# Minibinder mutations at the interface with holo-[acyl-carrier-protein] synthase

The target is bacterial holo-[acyl-carrier-protein] synthase.

Target sequence: MIIGLGIDLVEVPRIEKVLTKHQKRFLNRILTEKEKNAISRKRFIATYVAAYFATKEACSKALGTGLRGVSWKEMELLHEPSGKPFMRLHGRALERFKFLGGKRIHVSLSHERLYATAIVIIED

Starting minibinder: MRAVISLKNPKEIDSEDKDAKIKKEKGKVIFKIKDEVLIVKYKKDKVSVYFYKKGKLILKNEIKLSR

Here is the predicted structure of the unmutated complex.
């Protein structure tokens, strides 16, 4: 049964603008080292960063906390060898997931040059 | 557009964009601001998101739950 659902849509140019001004600070704030490494070889990283950003926003809403109750790096977006995305929760995000009675977390994301979207579902 | 939906409480469907108009129907939520439309459809085993700009479909995102 779905006990949490978060959806976010992000404009890539807005992410690109932030990256132009504050790339290192922004990436260090929202991405884990593993996530930063995953995008380190990409050209035009703004689309990938927008997808990470949208996913973590969506995850925080599915948890019912927003970003006041959990931090960006506690919601880690990873990929299976197949390329399938999945979420790994840490710290307060994990504790909130358990408090809600969460058993599974699902993620789907889609992006193109100008937009990124993410869906996060928590099931019991 | 920044549309955020939490279904822990079904009444907590909202948007972080103050100018967005929200229409709620059975199994569907529509967010509108200017020429942008985000449609969220959800069922027991599936959630679909459609984003339109100026009447054209720009992105579709979907997640299907296995049972």
């Amino acid at each position: 049964m779905i006990i949490g659902l978060g959806i976010d849509l992000v404009e890539v140019p807005r992410i690109e603008k932030v990256l132009t001004k504050h790339q290192k600070r922004f990436l260090n704030r929202i991405l884990t080292e593993k996530e930063k490494n995953a995008i380190s070889r990409k050209r035009f990283i703004a689309t990938y960063v927008a997808a990470y950003f949208a996913t973590k926003e969506a995850c925080s809403k599915a948890l019912g906390t927003g970003l006041r109750g959990v931090s960006w790096k506690e919601m880690e977006l990873l990929h299976e060898p197949s390329g399938k995305p999945f979420m790994r929760l840490h710290g307060r995000a994990l504790e909130r997931f358990k408090f809600l009675g969460g058993k599974r977390i699902h993620v789907s994301l889609s992006h193109e040059r100008l937009y990124a979207t993410a869906i996060v579902i928590i099931e019991d | 557009m920044r549309a955020v939906i939490s279904l822990k409480n079904p009444k907590e469907i909202d948007s972080e964009d103050k100018d967005a108009k929200i229409k709620k129907e059975k199994g569907k939520v529509i967010f509108k601001i200017k020429d942008e439309v985000l449609i969220v459809k959800y069922k027991k085993d599936k959630v679909s998101v459609y984003f339109y700009k100026k009447g054209k479909l720009i992105l579709k995102n979907e997640i299907k739950l296995s049972r």

All structures here, and all verdicts on whether a mutation changes binding, come from computation rather than measurement.

## The binder's sixth strand and early loops

The first variant is L7R+K8S+E36N+N61Q, with the starting design as the reference. Binder Leu7 rests on target Leu5, Lys8 on target Leu100, and Glu36 lies near target Glu11. Binder Asn61 hydrogen-bonds to target Ser108 and Thr117. Predicted binding is greatly reduced. No reliable bound structure emerges, so the loss cannot be traced to any one mutation.

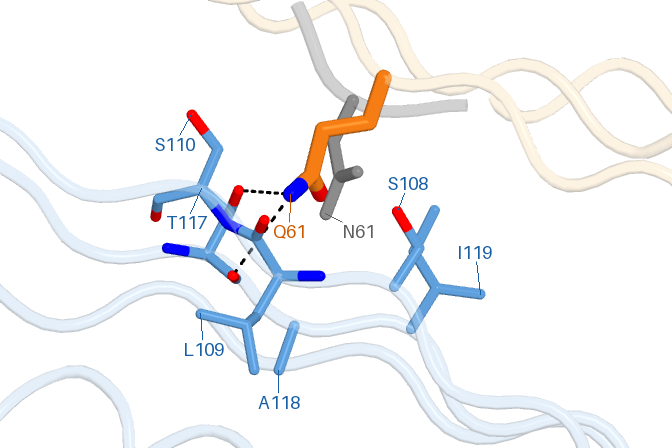
N61Q beside target Ser108, Ser110 and Thr117, with the old side chain gray, the new one orange and target residues blue. Here and below, any dashes link polar atoms that lie close in one sampled model; the text follows the consensus of the predictions, so the two can differ.

M1V+K8I+E16N+N61H revisits binder Lys8 and Asn61. It also replaces Met1, which grazes target Leu9 and Glu11, and Glu16, which forms a salt bridge with target Lys61. The combination is predicted to weaken binding. Binder His61 still bonds to target Ser108 but only leans against Thr117, and the salt bridge is gone. Either polar loss could contribute.

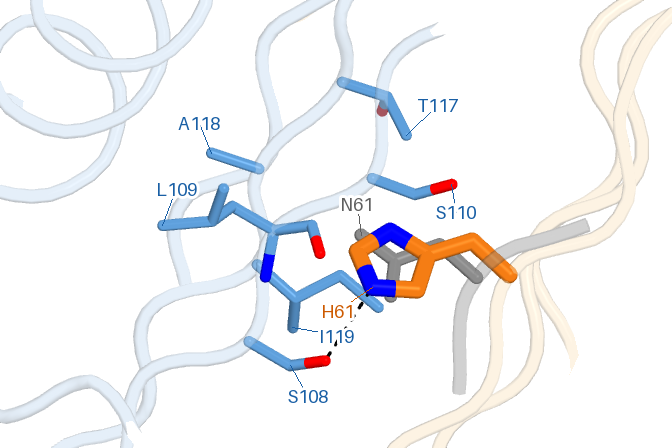
N61H among target Ser108, Ser110, Thr117 and Ile119.

## The binder's tail and the target's termini

L65N replaces a binder leucine nestled among target Ile2, His106, Ile121 and Glu123. It is expected to hurt. The asparagine hydrogen-bonds to target Glu123, as binder Ser66 now does, but leaves the other partners. The new bonds apparently cannot repay the loss of hydrophobic packing.

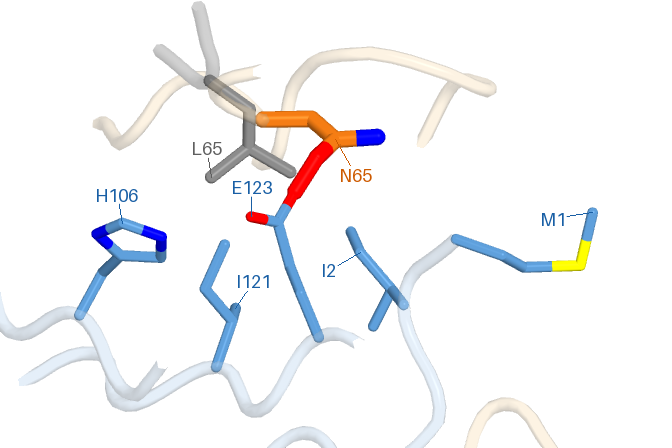
L65N near target Ile2, His106, Ile121 and Glu123.

L65M puts methionine in the same leucine's place. Predicted binding is essentially unchanged. Methionine reaches the same target residues, suggesting that the site needs nonpolar bulk more than an exact shape.

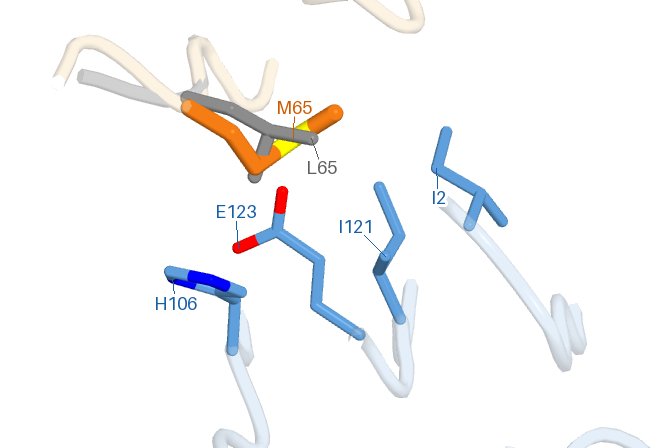
L65M with target Ile2, His106, Ile121 and Glu123.

K43R alters a lysine on the binder's fourth strand that only brushes target Ile2. The variant is predicted to bind about as tightly as the reference. Arginine keeps the charge and is just as peripheral, which probably explains the indifference.

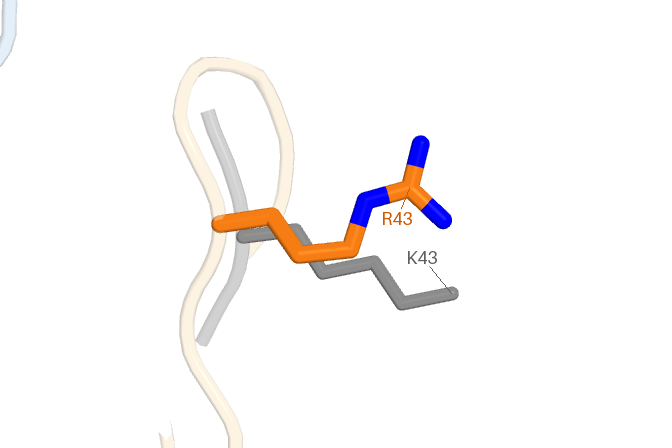
K43R, with no target residue close enough to be drawn.

## The binder's first and sixth strands

R2I removes the binder arginine that forms a salt bridge with target Glu57. Little change in affinity is expected. Isoleucine only skims target Asp8 and Leu9, and binder Val4 and Leu7 lose their packing. Binder Glu16 also no longer crowds target Glu57, so either that relief offsets the losses or these contacts contribute little.

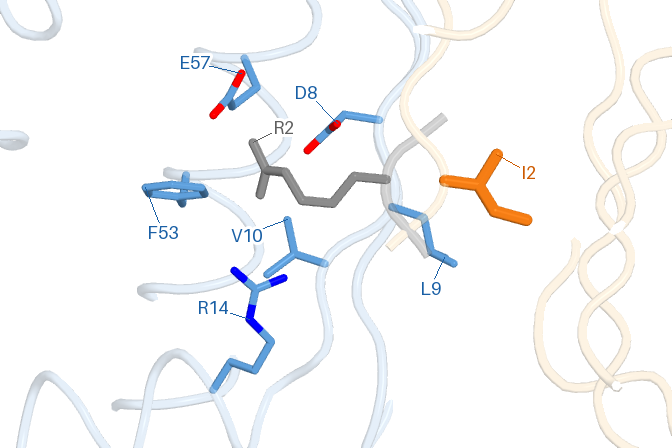
R2I near target Asp8, Leu9 and Glu57.

L7V shortens the binder loop residue lying against target Leu5. Predicted binding holds steady. Valine makes only glancing contact with target Ile3 and Gly4, so the leucine's packing seems dispensable.

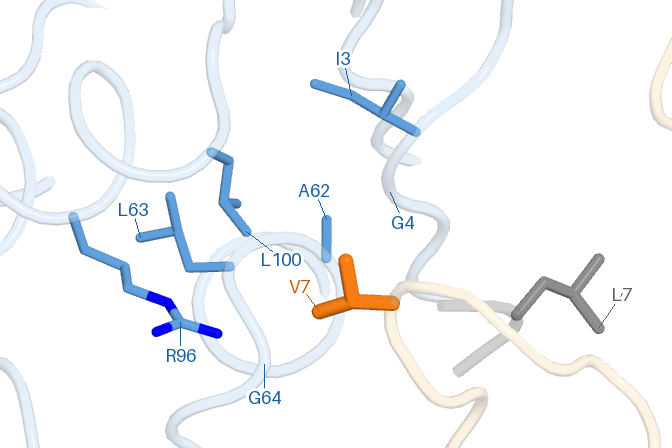
L7V near target Ile3 and Gly4, with the old binder laid onto the new pose.

E62D shortens a binder glutamate whose backbone hydrogen-bonds to target Ser108. This is expected to reduce affinity. The backbone bond survives, and although binder Asn61 loses its bond to target Thr117, that also happens with L7V at no apparent cost. The contacts do not explain the result; aspartate's poorer fit to β-strands is one possibility.

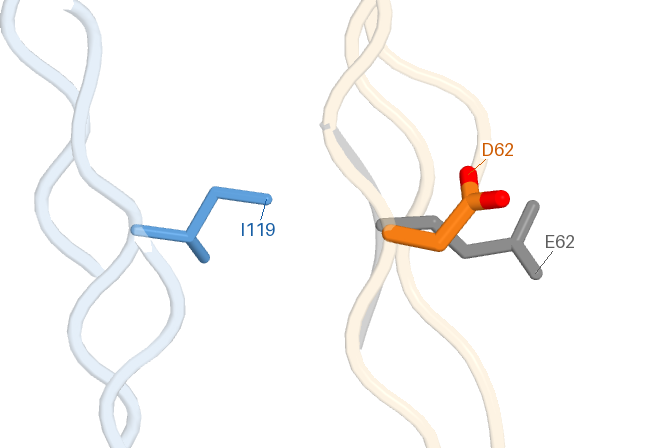
E62D with target Ile119.

## The face around target Glu11 and Tyr115

In A3V+L7G+E36K+I58K, the outgoing binder residues are Ala3, which grazes target Ile7 and Asp8; Leu7, on target Leu5; Glu36, near the like charge of target Glu11; and Ile58, against target Glu112 and Tyr115. Predicted binding is improved, and this variant becomes the reference, with all four mutations carried forward.

Binder Lys36 now forms a salt bridge with target Glu11, while Val3, Gly7 and Lys58 make little or no contact. Binder Lys53 settles against target Tyr115, and binder Asn61 gains hydrogen bonds to target Ser110 and the Leu109 backbone. Turning repulsion into attraction at position 36 is a plausible reason, though no variant isolates it.

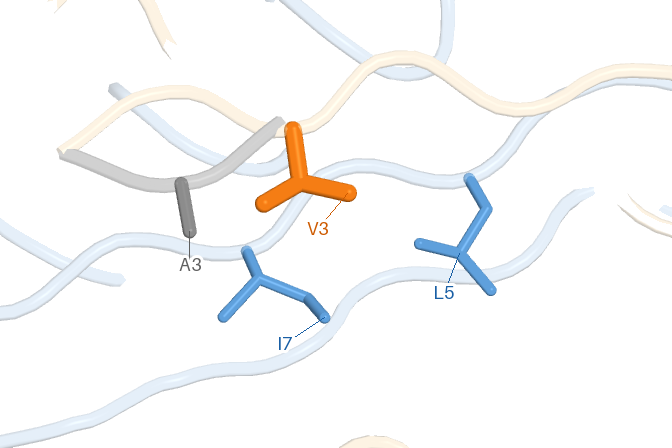
A3V near target Leu5 and Ile7, with the old binder laid onto the new pose.

## Along the target's C-terminal strands

V4A+Y42H+K60A+S66D changes binder Val4, which touches target Lys61; Tyr42, on target Ile2; Lys60, marginally near target Ser110; and Ser66, which in this reference hydrogen-bonds to target Arg104 and Glu123. The variant is predicted to bind much more weakly. Binder His42 keeps its contact and both alanines touch only lightly, but Asp66 loses the serine's bonds, perhaps repelled by target Glu123. Binder Leu59 also lets go of target Ser110, His111 and Glu112, so the damage may be spread along the binder's last strand and tail.

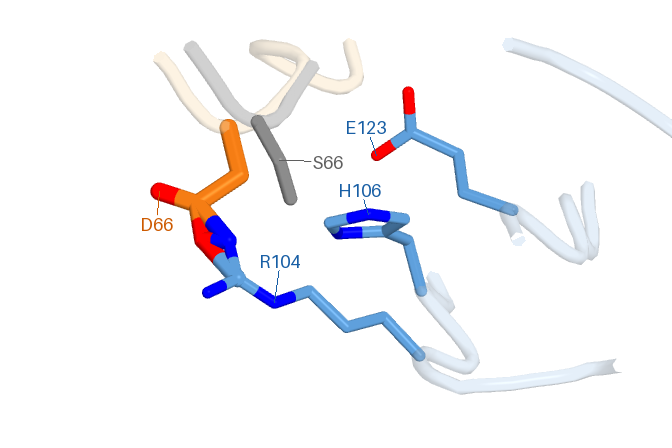
S66D beside target Arg104, His106 and Glu123.

Next comes R2K+S6D+V49L+N61F. Binder Arg2 and Ser6 have no stable partners in this reference, Val49 sits on target Ile7 and Ile119, and Asn61 bonds to target Ser108, Ser110 and Thr117. Predicted binding falls sharply. Binder Phe61 covers that patch but cannot hydrogen-bond to its hydroxyls. Binder Leu49 and Ile63 both lose target Ile119, and binder Glu62 loses its backbone bond. The larger side chains may be holding the two sheets apart.

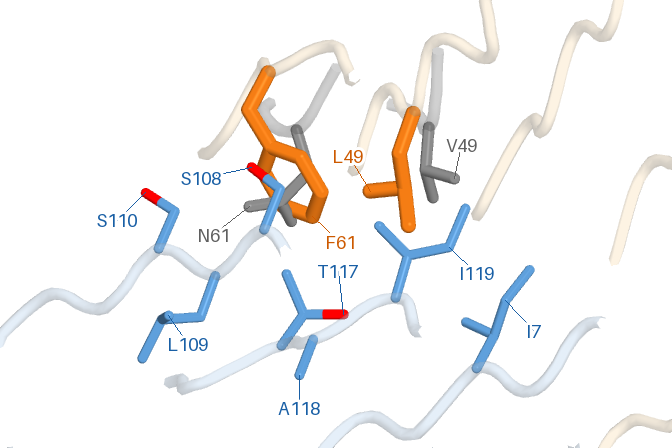
N61F and V49L with target Ile7, Ser108, Ser110, Thr117 and Ile119.

K36A+F51V+E62A+L65A trims four binder side chains. Lys36 pairs with target Glu11, Phe51 lies on target Leu9 and Tyr115, Glu62 bonds through its backbone to target Ser108, and Leu65 meets target Ile2, Ile121 and Glu123. Together the mutations are expected to hurt badly. Binder Val51 and Ala62 keep their contacts, but the salt bridge disappears and Ala65 cannot reach target Ile121. These two losses are the most visible suspects.

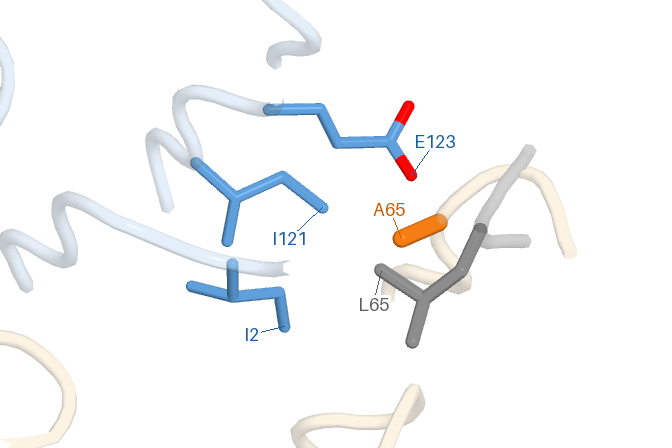
L65A with target Ile2, Ile121 and Glu123.

## The binder's first loop and sixth strand

K8Y+L38N+L59R+K60R replaces binder Lys8, Leu38 and Lys60, which lightly touch target Ile2, Ile7 and Ser110 respectively. It also replaces binder Leu59, which fits against the target hairpin from Ser110 to Thr117. A large loss of affinity is predicted, and the complex cannot be modelled reliably. A long, charged arginine in the leucine's close-fitting site could be responsible, but the mutations cannot be separated here.

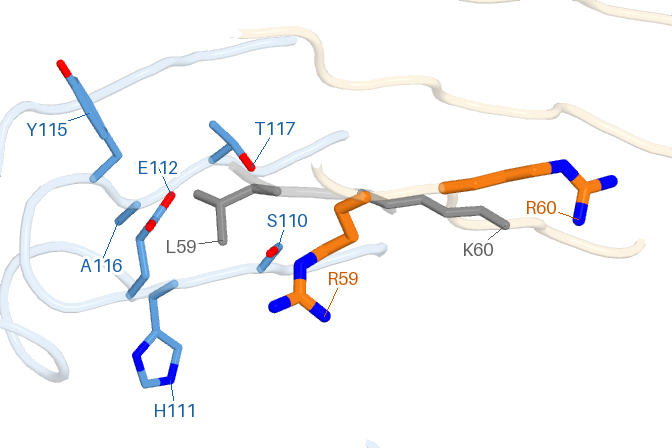
L59R and K60R beside target Ser110, His111, Glu112, Tyr115 and Thr117.

K8Y alone changes just the binder lysine that brushes target Ile2. It is predicted to weaken binding. Tyrosine makes firmer contact with that isoleucine, so the contacts offer no explanation. The loss is smaller than in the preceding variant, implying that the other mutations there add to it.

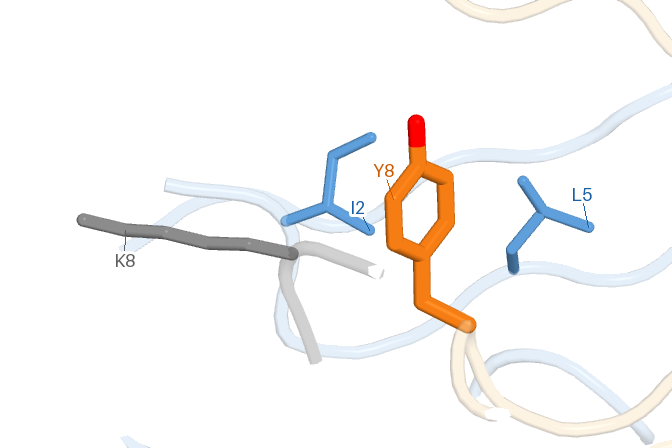
K8Y near target Ile2 and Leu5, with the old binder laid onto the new pose.

S6F+G7W+K36I+N61T puts aromatic rings at binder Ser6 and Gly7, neither of which has a steady partner. It also replaces binder Lys36, paired with target Glu11, and Asn61, bonded to the target's serine and threonine patch. Predicted binding is strongly reduced. Binder Phe6 grazes target Ile3 and Leu5, and Trp7 reaches target Ile2. However, Ile36 touches nothing consistently, and Thr61 keeps bonds to target Ser108 and the Leu109 backbone while missing Ser110 and Thr117. The added bulk seems a poor trade for these polar contacts.

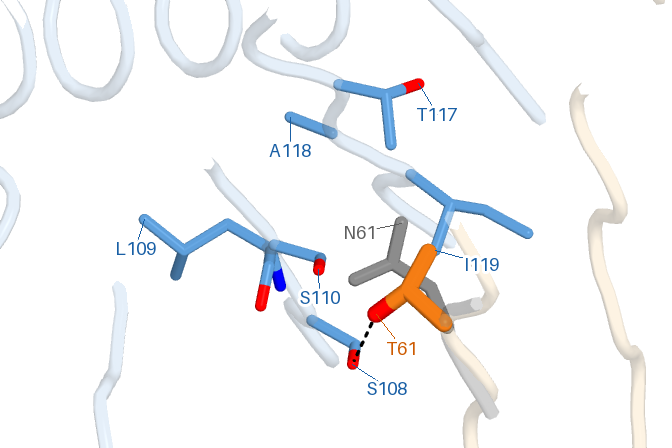
N61T among target Ser108, Leu109, Ser110 and Thr117.

## The target's N-terminal strand and its neighbors

L65A, now by itself, shortens the binder leucine touching target Ile2, Ile121 and Glu123. It is expected to reduce affinity greatly. Alanine retains only target Ile2, and binder Asn61 loses some of its hydrogen bonds. Alongside the asparagine and methionine results, this suggests that a large hydrophobic side chain here anchors the binder's tail. It could also account for much of the loss in K36A+F51V+E62A+L65A.

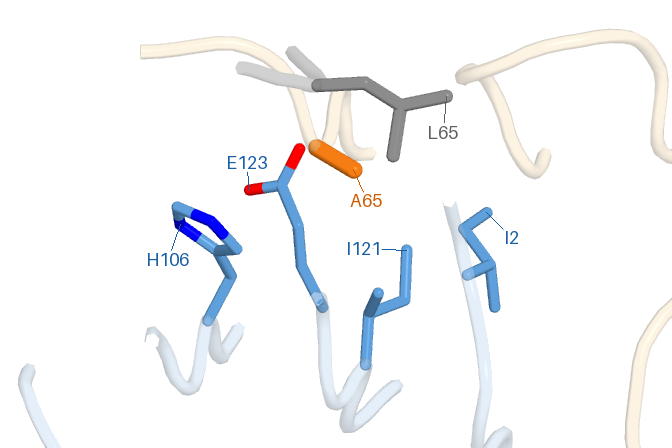
L65A near target Ile2, His106, Ile121 and Glu123.

I5F+Y42I+F51L+E62S alters binder Ile5, in light contact with target Leu5; Tyr42, on target Ile2; Phe51, on target Leu9 and Tyr115; and Glu62, backbone-bonded to target Ser108. The variant is predicted to bind far more weakly. Binder Phe5 gains packing against target Ile2 and Leu5, but Ile42 and Leu51 lose their partners and Ser62 loses the backbone bond. Binder Val49 and Leu59 shed contacts too. Since valine at position 51 keeps its partners in an earlier variant, a wider shift of the sheet seems likelier than simple loss of the ring.

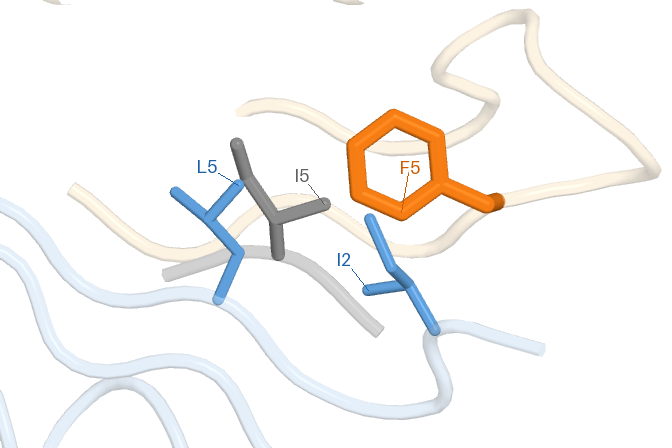
I5F near target Ile2 and Leu5, with the old binder laid onto the new pose.

V4S makes a small polar residue of the binder valine lying against target Lys61. This is expected to enhance affinity, and the variant becomes the reference. Serine only skims target Ile7, Asp8 and Lys61, while binder Lys36 gains contact with target Tyr115 and binder Val47 loses target Ile119. A hydroxyl may suit the charged neighbors better than valine does, but the contacts do not settle it. Alanine makes the same light contacts in V4A+Y42H+K60A+S66D, where the other mutations obscure its effect.

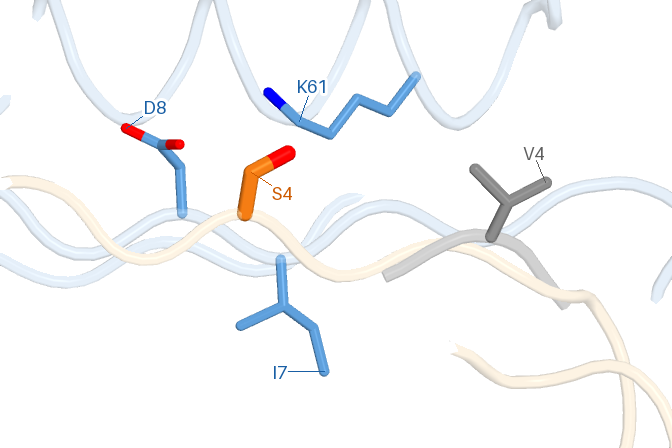
V4S near target Ile7, Asp8 and Lys61, with the old binder laid onto the new pose.

## What the target wants from a binder

The best design overall is A3V+V4S+L7G+E36K+I58K, which is predicted to bind much more tightly than the starting design.

Final minibinder: MRVSISGKNPKEIDSEDKDAKIKKEKGKVIFKIKDKVLIVKYKKDKVSVYFYKKGKLKLKNEIKLSR

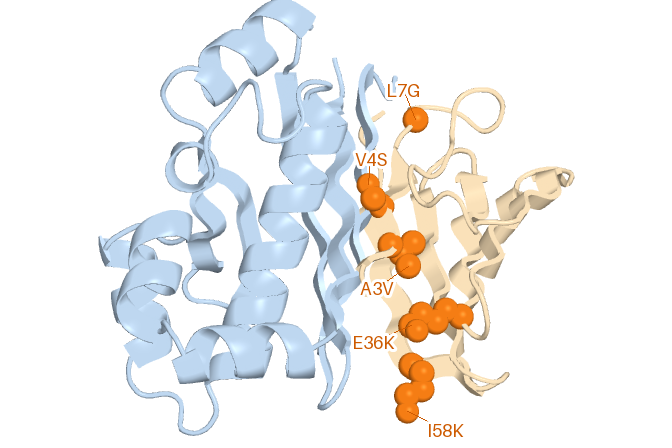
The whole final complex, with the target pale blue, the binder pale orange and side chains that differ from the start shown as orange spheres.

The predictions favor a binder that lays its sheet across the target's strands. In the confidently modelled final complex, binder Val3, Ile5 and Gly7 pair backbone to backbone with target Leu9, Ile7 and Leu5. Binder Val40, Val47, Val49 and Ile63 together cover target Ile7, Ile119 and Ile121, while Phe51 and Leu59 sit around target Tyr115.

Single mutations give the clearest guidance. The predictions favor leucine or methionine at binder position 65, by target Ile2 and Ile121, along with serine over valine at 4, glutamate over aspartate at 62, and lysine over tyrosine at 8. Positions 2, 7 and 43 tolerate the single substitutions tried.

Combined mutations point less certainly to asparagine at binder position 61 for the hydroxyls of target Ser108, Ser110 and Thr117. Every variant replacing it is predicted to bind more weakly. They likewise favor lysine at 36 opposite target Glu11, leucine at 59 against the hairpin, and serine at 66 beside target Arg104 and Glu123.

The predictions argue against a small or polar residue at binder position 65 and, more tentatively, against acids facing target Glu11 or Glu123. They also discourage adding aromatic bulk to the binder's first strand and loop, where extra contact never comes with better predicted binding.